Scientist: A tryptophan ends the target chain, at one edge of a site rich in histidines. The target is a DinB-like domain-containing protein from Planctomycetia, and our minibinder has 82 residues.

Target: MSRTQTLIASIVFSRSYTLRLVESIPVGEWFKIPPAGVSHVAWQVGHLAMAQYRLALQRIRGERPDDAALISPEFLKTFGRDSVADPDPSRFPSPEEIRAVFERVYARLMSELPSLEDATLDQPAATPHAFCKTKFDCLHWCSHHEMLHAGQIGLLRRQLGHKQLW

Starting binder: GSDDDFEFFDEEAFAQMFERALEIIEEGEDNDEPLTFEEMSELMFFIMMMDLMEFENGGDEDDEELYDIAVKAAKITNKFDD

How do they meet?

Colleague: All structures and binding effects here are predicted by computer, not measured. The binder's third helix lays F37, M40, M44, I47 and M48 along a target surface running from F131 and W141 to L155. Its fourth helix meets target L148, Q152, L155 and R158. In the binder's tail, D81 hydrogen-bonds to target H47, H145 and H149.

Scientist: What does the first step, L35Y+M53I+K75Q, do?

Colleague: It ranks far lower, with no reliable pose. Before, binder L35 grazes target F131, the M53 backbone bonds to target Q164, and K75 rests on target V38. No single substitution can be blamed.

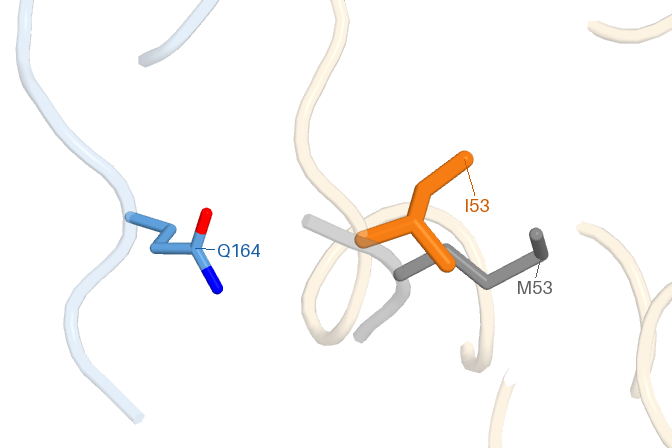
M53I near target Q164, with the old side chain gray, the new one orange and target residues blue, as in all close-ups. Here and below, any dashes link polar atoms that lie close in one sampled model; the discussion ignores those that don't recur across predictions.

Scientist: And M53D+T77R+N78S?

Colleague: Predicted affinity decreases sharply, and the binder's placement is uncertain. Its original T77 and N78 both hydrogen-bond to target Q152. Arginine may be too long, and serine too short, to keep those bonds.

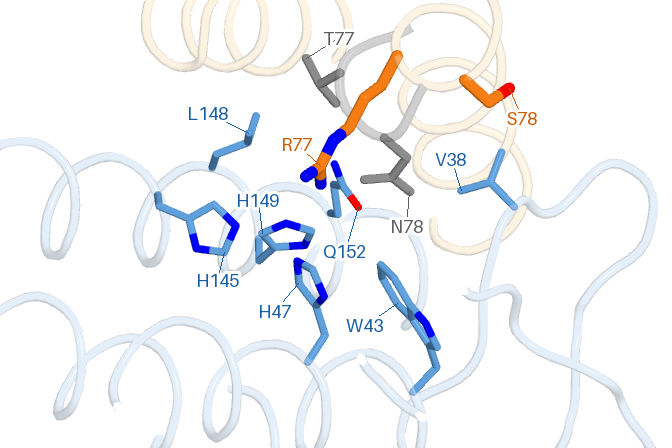
T77R+N78S laid onto the earlier pose, near target W43, L148 and Q152.

Scientist: What about M44Q+I47E+D82E?

Colleague: That is predicted to be very harmful, and no dependable complex emerges. Binder M44 ordinarily covers target H144, M147 and L148, while I47 covers G151, Q152 and L155. Burying polar groups on this largely nonpolar surface is probably costly.

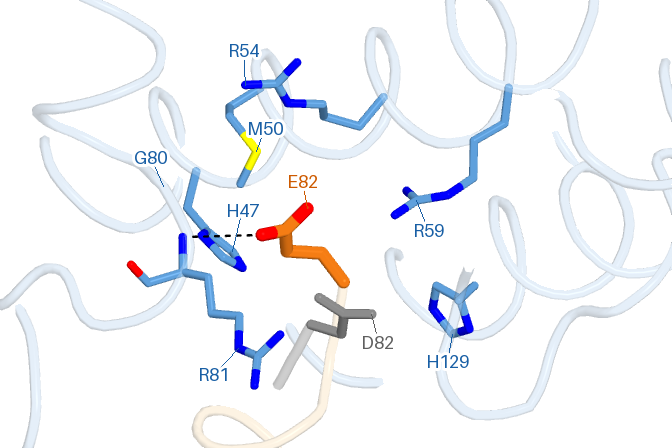
D82E near target R54, R81 and H129.

Scientist: Next is M40V+I47N+A70Y.

Colleague: It is far inferior by the score, with no trustworthy pose. Binder I47 and A70 share target L155 in the starting design, so asparagine may leave it poorly covered while tyrosine crowds it. Valine also shortens the side chain facing target F131 and W141.

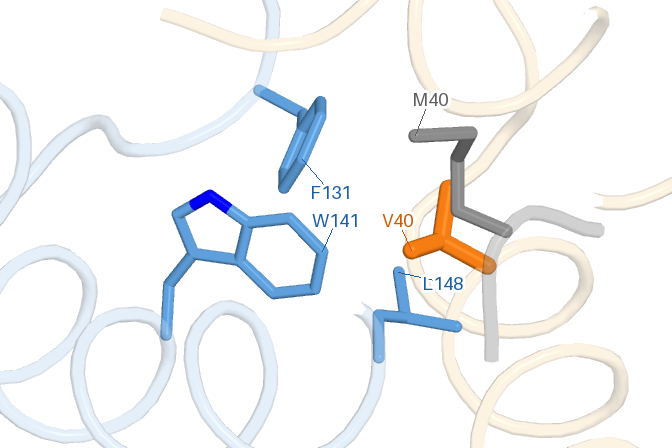
M40V near target F131, W141 and L148.

Scientist: How does M40V+M53I fare?

Colleague: It ranks much lower. Binder V40 still touches target F131 and W141, but the backbone bond at 53 moves from target Q164 to R158. Binder T77 loses its bond to target Q152, while the tail gains contacts with target F131, H47 and M50. This suggests a shifted, less favorable fit.

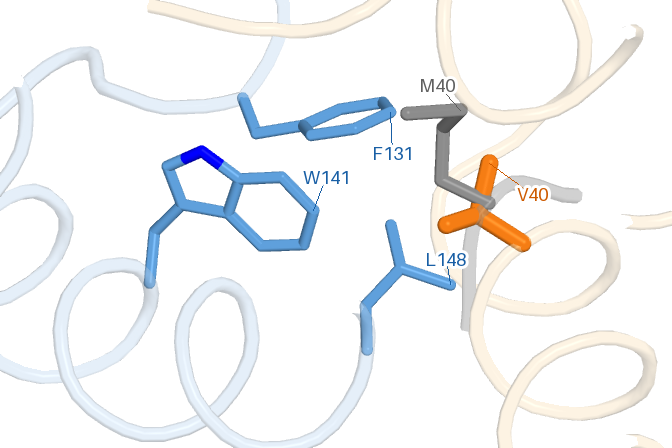
M40V beside target F131, W141 and L148.

Scientist: And M40I+D82E?

Colleague: Predicted affinity decreases steeply. Binder I40 keeps target F131 but loses W141, perhaps lacking methionine's reach. Binder E82 gives up aspartate's salt bridge to target R81 and keeps only a backbone bond to H129. Binder F55 also leaves target R158.

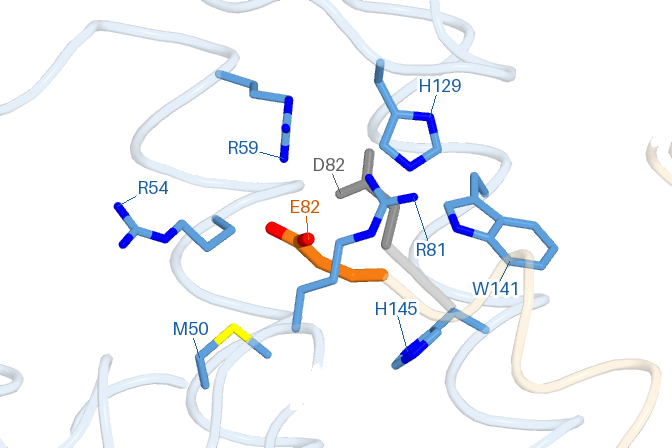
D82E near target R81, H129 and W141.

Scientist: What happens with F37P+D82E?

Colleague: The pair is predicted to be highly harmful, leaving the pose unresolved. Binder F37 normally lies against target F131, H140, W141 and H144. Proline removes that aromatic surface, though D82E may share the blame.

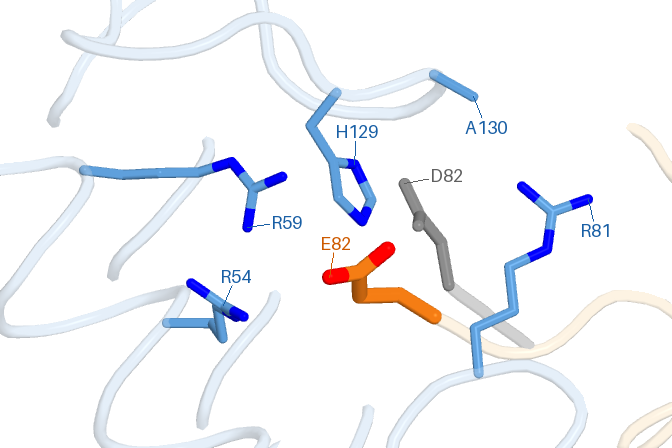
D82E near target R81, H129 and A130.

Scientist: Then F55Y+N78H?

Colleague: It is inferior by the score. Binder Y55 leans on target R158 as phenylalanine does. Binder H78 reaches target V38 and W43 but drops asparagine's bond to Q152, which binder A74 also stops touching. Loosening around that glutamine may be the cost.

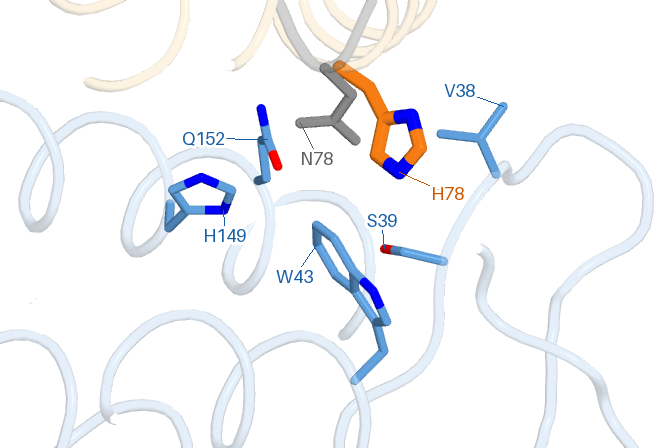
N78H near target V38, W43 and Q152.

Scientist: What about I47V+D82R?

Colleague: It ranks lower. The smaller binder V47 holds target G151 and L155 but loses Q152. Binder R82 puts a positive charge beside target R81, plausibly turning attraction into repulsion.

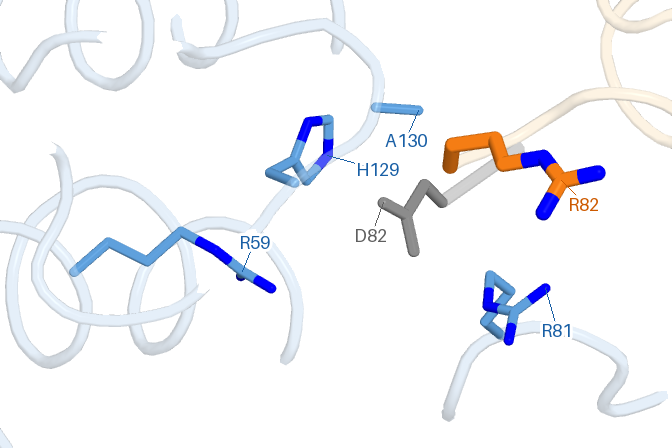
D82R near target R59, R81 and H129.

Scientist: And F55Q+A74Q+D82N?

Colleague: Predicted affinity decreases. Binder Q74 gains target V38 and a hydrogen bond to S39. However, binder Q55 only brushes target R158, and neutral N82 rests on target H129 without the hydrogen bond or the R81 salt bridge. The losses seem to outweigh the gains.

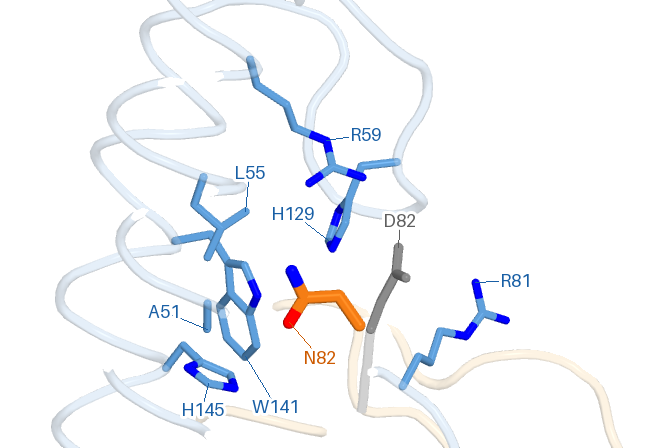
D82N near target R81, H129 and W141.

Scientist: How about F18Y+M48V+N78I?

Colleague: This is predicted to be helpful, and becomes the best design so far. Binder I78 trades the hydrogen bond to target Q152 for packing against W43 and Q152, and a nonpolar side chain should suit that tryptophan. Binder V48 keeps target M147, and position 18 has no steady target contact either way. Binder D51 gains a bond to target Y17, while F37 loses target H144 and A74 largely loses Q152. The credit belongs to the set, and all three carry forward.

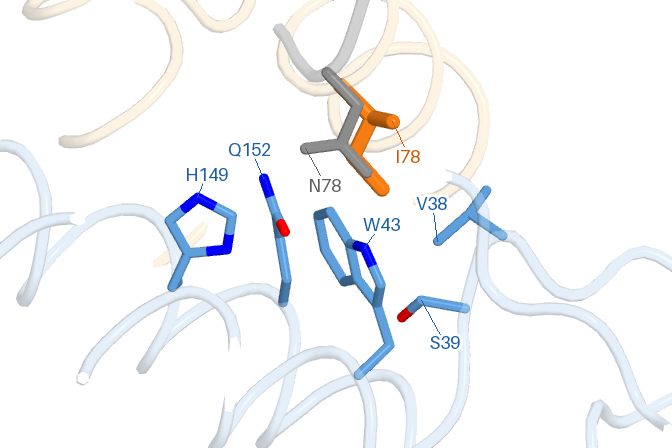
N78I near target V38, W43 and Q152.

Scientist: On that new base, what does F37I+M44F+L52I do?

Colleague: It ranks far lower, with no convincing pose. A rigid ring may not fit where flexible binder M44 lies over target H144, M147 and L148. The isoleucines also reshape the side chains facing target F131, W141 and W166.

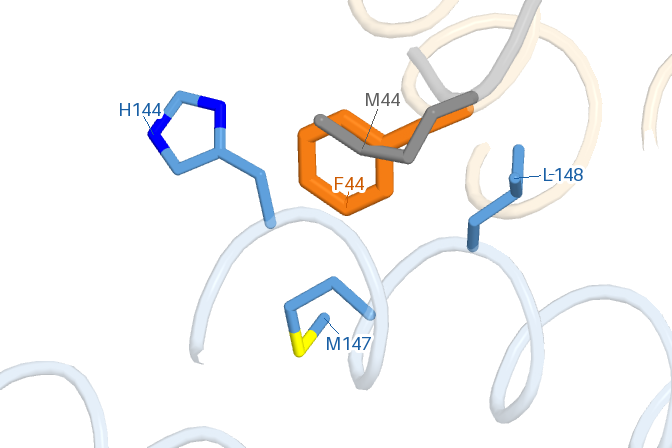
M44F near target H144, M147 and L148.

Scientist: And L35H+E54K+F55V?

Colleague: Predicted affinity decreases greatly, and the docking is unclear. Beforehand, binder L35 and E54 hardly reach target F131 and Q164, respectively, and F55 bonds to Q164 through its backbone. Such light contacts don't explain the drop.

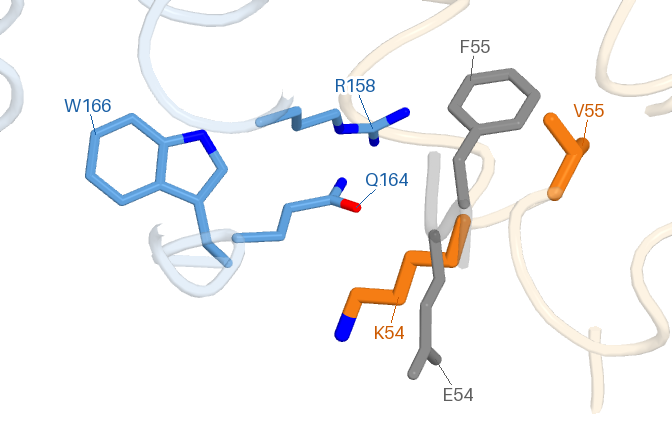
E54K+F55V near target R158, Q164 and W166.

Scientist: What about A74R+I78V?

Colleague: It is much inferior by the score, without a credible pose. Binder A74 sits just off target Q152 and L155, where arginine may lack room. Valine might also weaken binder I78's packing on target W43.

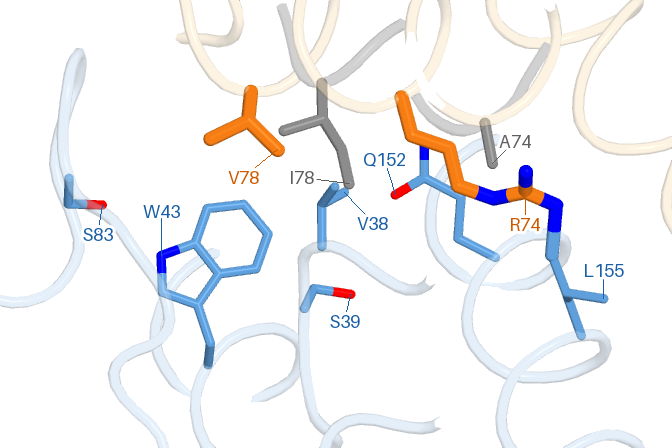
A74R+I78V near target W43, Q152 and L155.

Scientist: Then D51Y+E54K+I78V?

Colleague: These are predicted to be strongly harmful, and the binder finds no definite position. Its D51 otherwise hydrogen-bonds to target Y17 and W166 and sits against G154. A bulky tyrosine is unlikely to reproduce that arrangement, though its effect isn't isolated.

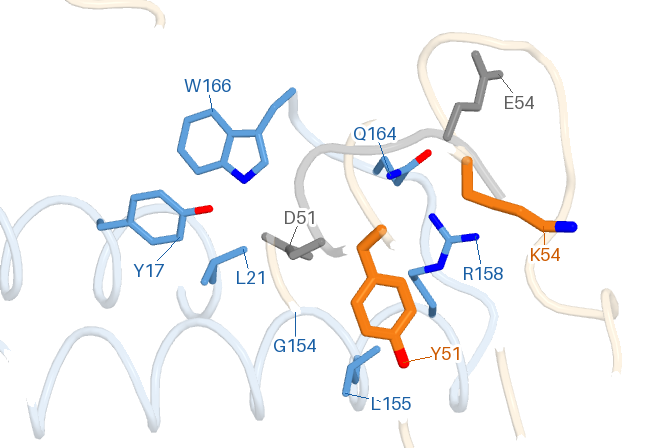
D51Y+E54K laid onto the earlier pose, near target Y17, G154, Q164 and W166.

Scientist: How does F37I+M44I+L52M fare?

Colleague: It ranks much lower. Yet binder I37 retains target F131 and W141, I44 adds W141 to methionine's partners, and M52 keeps W166 while gaining a backbone bond to Q164. The contacts don't account for this result.

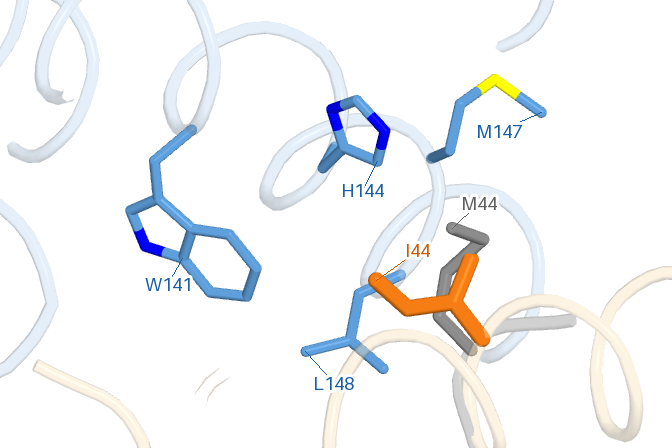
M44I near target W141, H144, M147 and L148.

Scientist: And M44Y+F55I?

Colleague: Predicted affinity decreases heavily, with no reliable placement. Every variant replacing binder M44 fares badly, hinting that methionine's shape suits target H144, M147 and L148. Each includes other substitutions, though, here at binder F55, whose backbone bonds to target Q164.

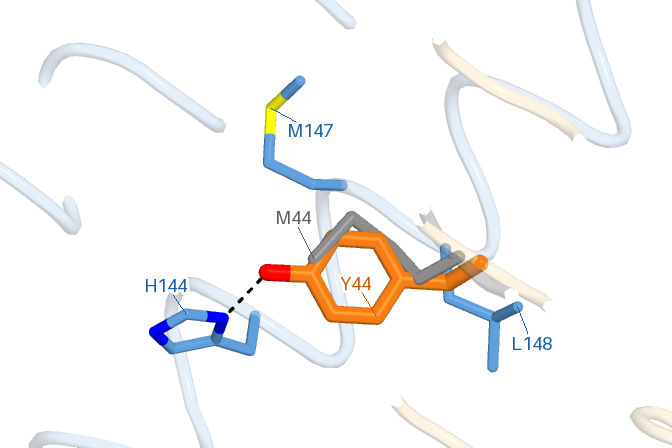
M44Y near target H144, M147 and L148.

Scientist: What does S41E+D82P do?

Colleague: It is superior by the score, and both substitutions are kept. Binder S41 scarcely reaches target W141 and H144, whereas the longer E41 packs against H144 and hydrogen-bonds to it. Binder P82 gives up the salt bridge to target R81 but nestles against H129, F131 and W141. That packing may compensate, as the other replacements at 82 apparently cannot. Binder M40 also gains target L148, and L52 gains target Y17.

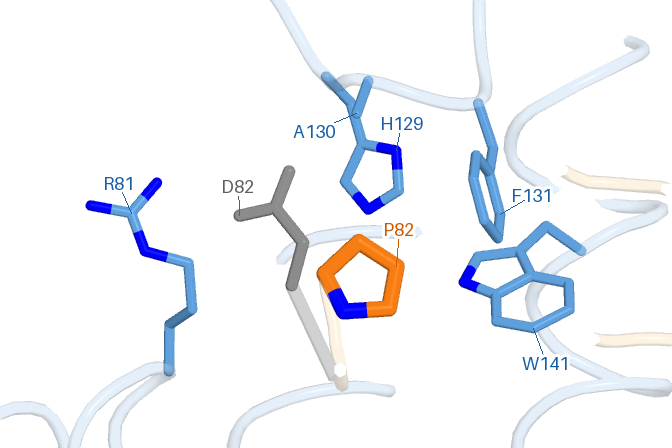
D82P near target R81, H129, F131 and W141.

Scientist: Which design is best overall?

Colleague: The one carrying F18Y+S41E+M48V+N78I+D82P. It ranks far higher than the start, and its predicted interface is confident.

Final binder: GSDDDFEFFDEEAFAQMYERALEIIEEGEDNDEPLTFEEMEELMFFIVMMDLMEFENGGDEDDEELYDIAVKAAKITIKFDP

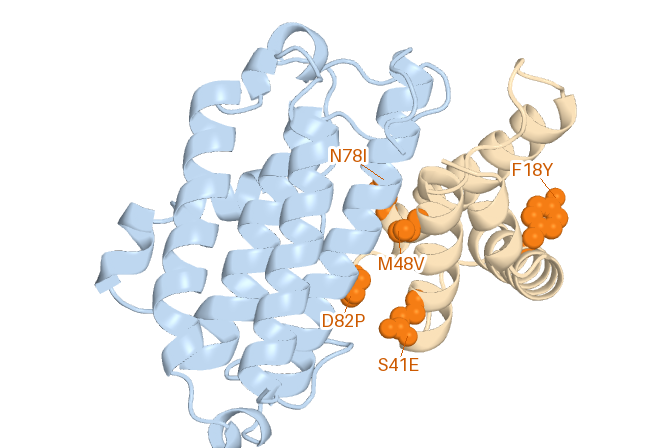
The whole final complex, with the target pale blue, the binder pale orange and side chains that differ from the start as orange spheres.

Scientist: So what does this target want?

Colleague: The predictions favor a nonpolar helix face: binder F37 and M40 on target F131 and W141, M44 and V48 on M147, and I47 with small A70 on L155. Nonpolar side chains also suit the edges, with binder L52 at target Y17 and W166, I78 at W43, and P82 among H129, F131 and W141.

Around these, they favor well-placed polar partners: binder E41 for target H144, D51 for Y17 and W166, E64 for R158, T77 for Q152, and D81 for H47, H145 and H149.

They disfavor polar residues at binder 44 and 47, branched ones at 40, rings at 44, 51 and 70, replacing F37, and positive charge beside target R81. Since every step combines substitutions, these preferences remain inferences.